Side-chain changes in a minibinder against the chaperone FliS

A phenylalanine ring on one of the target's helices, with a glutamate and a lysine about a turn further along, is the landmark of this site. The target is the flagellar secretion chaperone FliS from Ectothiorhodospiraceae, and the binder is a 93-residue miniprotein. All structures and outcomes here are computed predictions, not laboratory measurements.

Target sequence: MTYANMKLNQYQQVNNQSAEYADPHRLIQMLMEGFITRTAEAKAAMERGDINAKNTAVKKACGILHGLLDSLDFDKGGELASNLASMYFYQEKTLLLGHSRNEPEKLDEVMRLMREVKAGWDGIRDQAASEPDQRQTPPPESVGSISVSG

Starting binder: MKFTREEVESIVEIMLGDDPENEDLREDLIELLMAGENLTEDEAVELYKKFKEKYPNLYADKTEEEIREIVSIAKKNGLFFILFIRYLIKLPR

Predicted structure:
Amino acid sequence: MTYANMKLNQYQQVNNQSAEYADPHRLIQMLMEGFITRTAEAKAAMERGDINAKNTAVKKACGILHGLLDSLDFDKGGELASNLASMYFYQEKTLLLGHSRNEPEKLDEVMRLMREVKAGWDGIRDQAASEPDQRQTPPPESVGSISVSG
Amino acid sequence: MKFTREEVESIVEIMLGDDPENEDLREDLIELLMAGENLTEDEAVELYKKFKEKYPNLYADKTEEEIREIVSIAKKNGLFFILFIRYLIKLPR
Repeated sequence: MTYANMKLNQYQQVNNQSAEYADPHRLIQMLMEGFITRTAEAKAAMERGDINAKNTAVKKACGILHGLLDSLDFDKGGELASNLASMYFYQEKTLLLGHSRNEPEKLDEVMRLMREVKAGWDGIRDQAASEPDQRQTPPPESVGSISVSG
Repeated sequence: MKFTREEVESIVEIMLGDDPENEDLREDLIELLMAGENLTEDEAVELYKKFKEKYPNLYADKTEEEIREIVSIAKKNGLFFILFIRYLIKLPR
């Protein structure tokens, strides 16, 4: 049992409509979907000027990125895990810049990037209910070339 | 690419909140973000060591080799504050 599994339980408690344990691959999918949802909520709150709702949504989105980062297996994933980590850090930086400067286009950018990551994750076969491959080791070329310089 | 102080305070509020028990850490994080990407790699490593000494309970335990690698990647890609805050230290909450 890892810290990532504890974070996934925390995420499931927030979205308790389907509270059954999901397989580890599905749990990472739910984190990615949650990040997109929270970022969209932050964008909507930003555009209507609701600072409290924006702050809450940004805090939750950042927490999800931290959980995704904690799920990375650098020992087995090598350069690919490092590239994903760089991308998640770029998304957190860009999200916080968009938040602090009230720039909704930066929120759009991080949502688009996460949809691309999720598409790669979804394309990995979902065989994993009892498999050891619950860490993020995505296909290399679909996400490995994302620029992290602003 | 410099942040205003108001932008930095907003970012730190997201990361740490406004709990009075964290006032010293909040001020140190504001100063860190205001220093920004002006730090050299050696200065960034020394800043990490100072934070580790001052806040010994807030670290993800990393080897010195891992720290130098993270700092190098962070400086090359303009990610220092995010990597420092999220990867080299563990913020309360």

That ring is target Phe89, and binder Leu79, Ile82, Leu83 and Tyr87, all in helix 5, gather around it. From helix 1, binder Ile11 lies against target Leu96 and Ser100, Ile14 sits among target Asn55, Val58, Lys59 and His99, and Glu7 forms a salt bridge with target Arg101. Each mutant is made from, and compared with, the reference, meaning the best design so far.

1. Binder Glu13 to Lys. Predicted affinity decreases. Glu13, in helix 1, only grazes target Asn55, and the mutant cannot be placed reliably on the target. A positive charge may be unwelcome near target Lys59, but the contacts do not establish that. The starting design remains the reference.

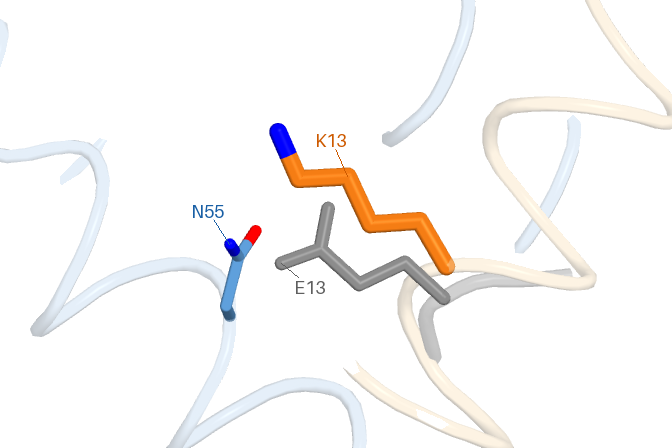
Binder Glu13 to Lys beside target Asn55, with the old side chain in gray, the new one in orange and target residues in blue. These views use one predicted model apiece and draw its polar contacts as dashes; the discussion ignores those that don't recur across predictions.

2. Binder Glu13 to Leu, Gly78 to Arg and Leu79 to Lys. Predicted binding is far weaker, with no dependable pose, and the set is dropped. In the reference, the backbone of loop residue Gly78 hydrogen-bonds to target Lys93, while Leu79 rests on target Phe89 and Lys93. Two new positive charges beside that lysine could be repelled, though the three substitutions cannot be separated.

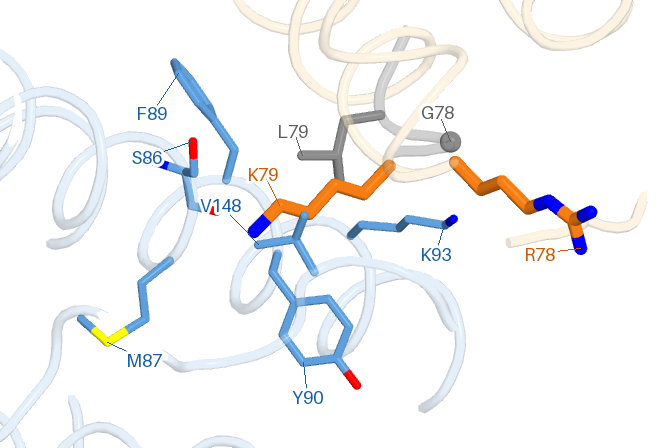
Binder Leu79 to Lys and Gly78 to Arg, overlaid on the earlier pose near target Phe89, Tyr90 and Lys93.

3. Binder Ile11 to Leu, Glu13 to Asn and Ile82 to Phe. Together these are predicted to weaken binding greatly, and none is kept. Ile11 normally meets target Leu96 and Ser100, and Ile82 fits among target Phe89, Glu92 and Lys93. A ring at 82 may be too bulky, but with the pose uncertain and helix 1 also altered, that is a guess.

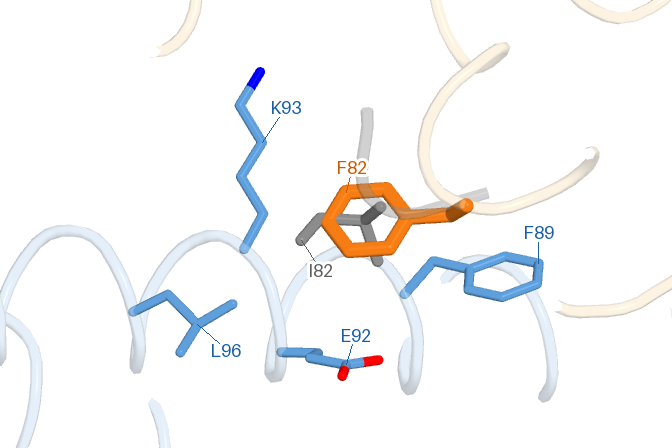
Binder Ile82 to Phe among target Phe89, Glu92, Lys93 and Leu96.

4. Binder Arg86 to Tyr. Predicted affinity is essentially unchanged. This helix 5 position gives up its salt bridge with target Glu92 and lays a ring against target His66 instead. One interaction seems to pay for the other, so the reference keeps its arginine.

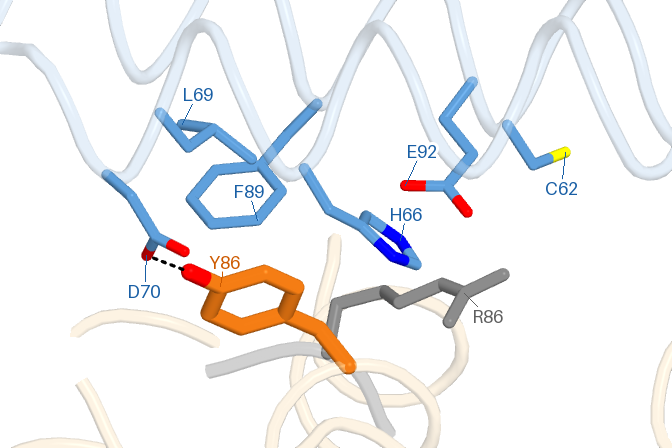
Binder Arg86 to Tyr, with target His66, Asp70, Phe89 and Glu92.

5. Binder Asn77 to Lys and Arg86 to Tyr. Predicted affinity increases. Asn77, in helix 4, has no consistent partner, whereas the longer lysine hydrogen-bonds to target Ser86. Binder Tyr86 now contacts target His66, Leu69 and Phe89 and hydrogen-bonds to Asp70, although binder Leu79 loosens from Phe89. Since the tyrosine alone is neutral, Lys77 appears to make the difference, perhaps partly by seating the ring better. The pair becomes the reference.

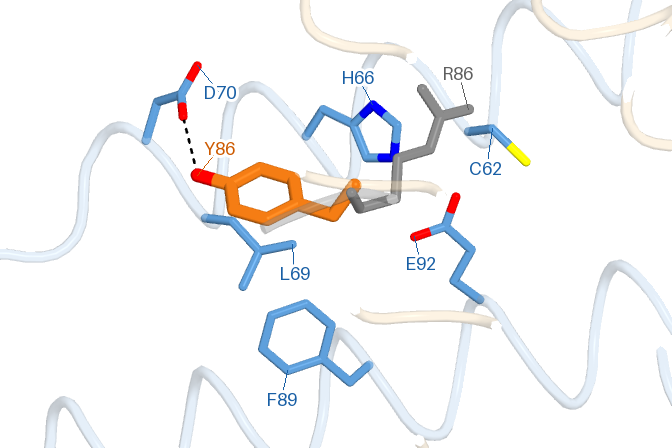
Binder Arg86 to Tyr, with target His66, Leu69, Asp70 and Phe89.

6. Binder Gly78 to Ser, Leu79 to Phe and Ile82 to Lys. Predicted affinity decreases sharply, and no credible pose emerges. Lys82 would put a charge where isoleucine covers target Phe89, Glu92 and Lys93. Serine could strain the loop that hydrogen-bonds to Lys93, and phenylalanine adds bulk where Leu79 makes only light contact. Any of these might be responsible, and all are discarded.

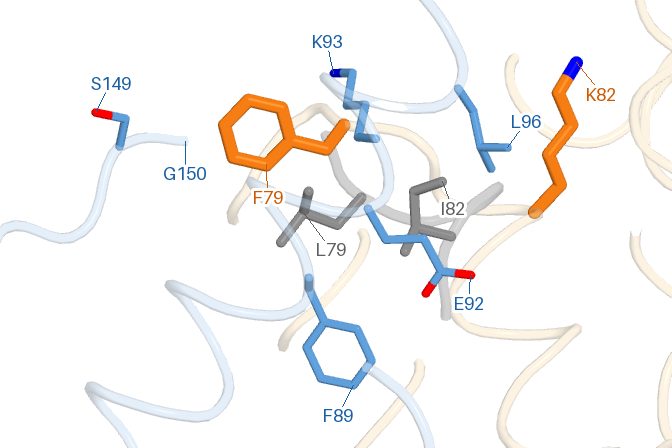
Binder Ile82 to Lys and Leu79 to Phe, superposed on the earlier pose near target Phe89, Glu92 and Lys93.

7. Binder Ser10 to Lys and Leu83 to Phe. The pair is predicted to weaken binding severely, leaving the binder's placement uncertain. Ser10, in helix 1, hydrogen-bonds to target His99 in the reference, and Leu83 leans on target Phe89. Both replacements are larger, so crowding at either spot is plausible. The reference stands.

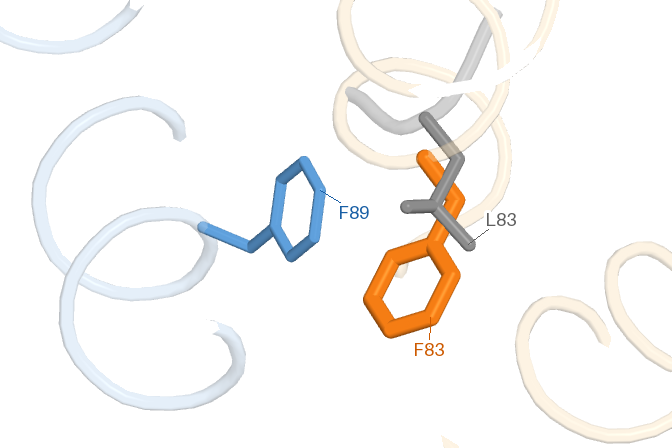
Binder Leu83 to Phe, overlaid on the earlier pose beside target Phe89.

8. Binder Met1 to Glu, Ile82 to Val and Leu83 to Val. Predicted binding is much stronger. Glu1 keeps methionine's contact with target Leu97 and adds a salt bridge to Arg101 and a backbone hydrogen bond to Lys93. Val82 still meets target Phe89, Glu92 and Lys93, Val83 still meets Phe89, and binder Leu79 returns to that ring. Smaller side chains may let helix 5 settle closer, but their share cannot be separated from that of the new charge. All three carry forward.

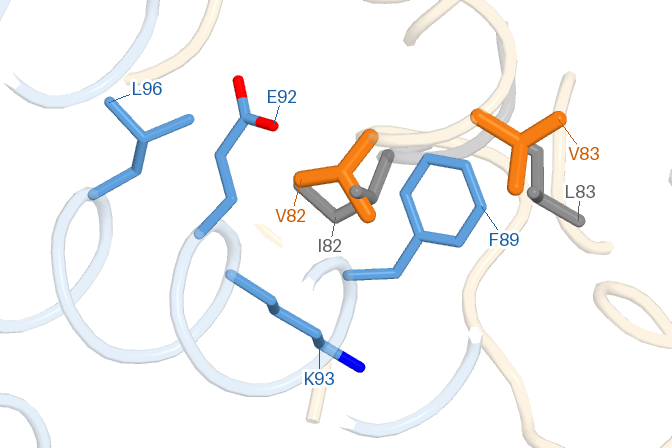
Binder Ile82 to Val and Leu83 to Val, facing target Phe89, Glu92, Lys93 and Leu96.

9. Binder Phe3 to Trp, Glu7 to His and Leu79 to Ala. A large decrease in predicted affinity follows. In the N-terminal loop, Trp3 holds target Leu97 but loses Leu96. His7 stays against target Ser100 and Arg101 without the salt bridge, Ala79 no longer reaches target Tyr90, and binder Tyr86 slips off Phe89. These losses probably add up, and the mutant is set aside.

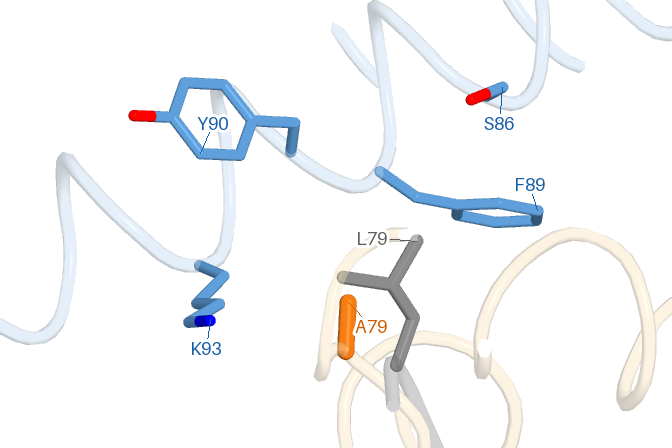
Binder Leu79 to Ala near target Ser86, Phe89, Tyr90 and Lys93.

10. Binder Phe81 to Trp. This substitution is predicted to strengthen binding. Phe81, in helix 5, only brushes target Leu96, while the larger indole lies against both Leu96 and Lys93, whose long hydrocarbon stem suits an aromatic face. Binder Ile11 also gains contact with target Ser100, Ile14 with Leu96, and Tyr87 with Phe89. Filling spare room here seems to tighten both helices against the target, and Trp81 joins the reference.

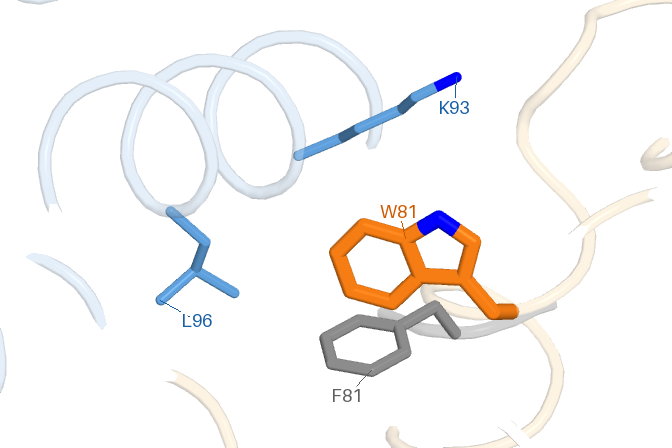
Binder Phe81 to Trp against target Lys93 and Leu96.

11. Binder Ile89 to Ala and Lys90 to Arg. Predicted binding is weaker, so neither is adopted. Position 89, in helix 5, has no regular target contact before or after, and loop position 90 loses a marginal one with target Asp70. Binder Tyr87 also comes away from target Phe89, which suggests an indirect effect on the end of the helix.

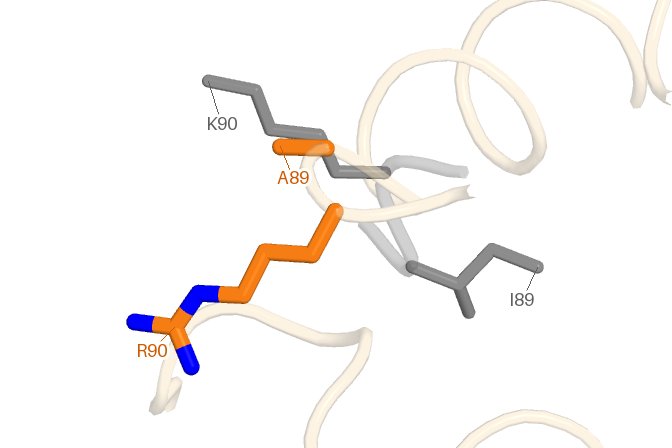
Binder Lys90 to Arg and Ile89 to Ala, with the old binder laid onto the new pose and no target residue close enough to draw.

12. Binder Glu1 to His, Ile11 to Tyr and Tyr87 to Glu. Predicted affinity decreases steeply, with no trustworthy pose. By now Glu1 rests on target Gly150, so its earlier contacts have not lasted. Tyrosine may overfill the place of Ile11 against target Leu96 and Ser100, and Glu87 swaps a ring on target Phe89 for a charge near target Glu92. The individual costs are unknown, and the reference is retained.

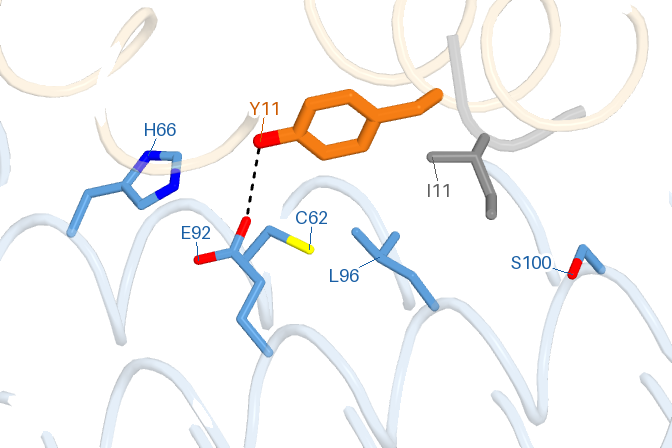
Binder Ile11 to Tyr, with target His66, Glu92, Leu96 and Ser100.

13. Binder Lys90 to Arg. Predicted affinity holds about level, and Lys90 stays. Arginine turns a glancing contact with target Asp70 into a salt bridge, but such pairs at an interface edge often gain little over contact with water. This points to Ile89 to Ala, alone or in combination, as the problem in mutant 11, perhaps because the isoleucine supports the binder's own fold.

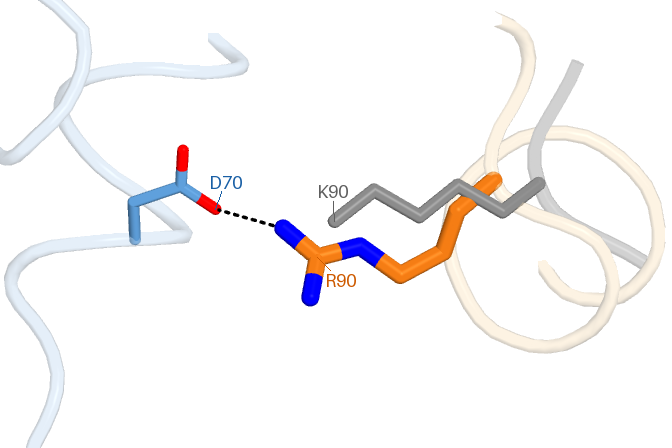
Binder Lys90 to Arg beside target Asp70.

14. Binder Glu13 to Tyr. There is no appreciable change in predicted binding, and the substitution is not kept. Glu13 skims target Asn55 and Lys59, and tyrosine finds no lasting partner. The acid therefore looks dispensable, so the result of mutant 1 more likely reflects adding lysine than removing glutamate.

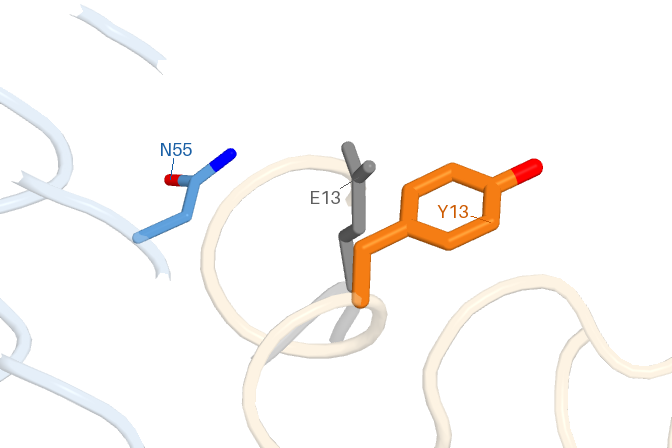
Binder Glu13 to Tyr near target Asn55.

15. Binder Glu27 to Lys and Ile73 to Glu. Predicted binding stays much the same. These positions, in helices 2 and 4, make no sustained target contact in either form, which probably explains why such different chemistry is tolerated. The reference does not change.

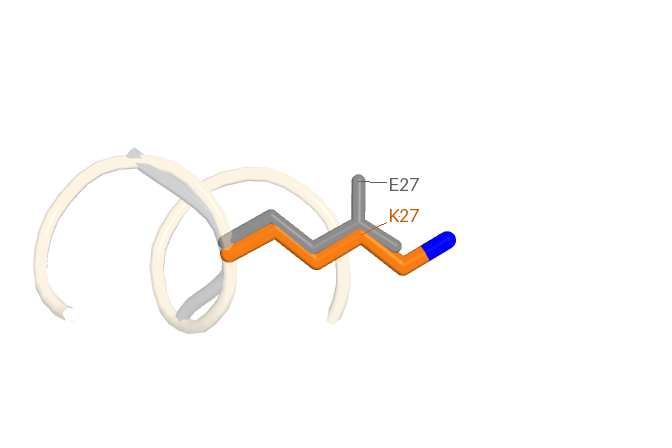
Binder Glu27 to Lys, with no target residue near enough to be drawn.

The best design overall is mutant 10, with a confidently modelled interface and far stronger predicted binding than the start. It carries Met1 to Glu, Asn77 to Lys, Phe81 to Trp, Ile82 to Val, Leu83 to Val and Arg86 to Tyr.

Final binder: EKFTREEVESIVEIMLGDDPENEDLREDLIELLMAGENLTEDEAVELYKKFKEKYPNLYADKTEEEIREIVSIAKKKGLFWVVFIYYLIKLPR

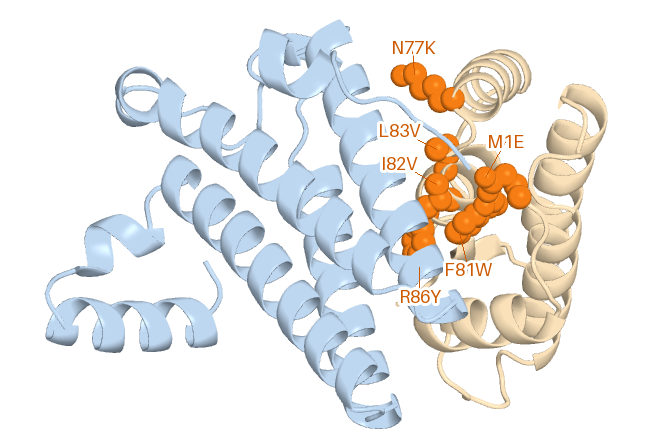
The whole final complex, with the target in pale blue, the binder in pale orange and side chains that differ from the start as orange spheres.

For this target, the predictions favor a close nonpolar fit around its Phe89, Lys93 and Leu96. On the binder, that means leucine at 79, compact valines at 82 and 83, and tyrosine at 87 around the ring, with a large aromatic at 81 covering Lys93 and Leu96. Trp81 is the only improvement made by a substitution on its own. Binder Lys77, reaching target Ser86, is favored alongside Tyr86, which ends up against target His66 and Glu92.

The other side of the interface keeps aliphatic binder Ile11 and Ile14 on the patch around target Leu96, Phe3 on target Leu97, and acidic Glu7 paired with target Arg101. Binder Gly78 retains its backbone hydrogen bond to target Lys93.

The predictions disfavor lysine at binder position 13. With less certainty, because these substitutions come in groups, they also argue against charges at 78, 79, 82 or 87, rings at 11, 79, 82 or 83, losing the acid at 7, and trimming Leu79 or Ile89 to alanine. An extra salt bridge at the rim, or new charges away from the interface, brings no clear predicted gain.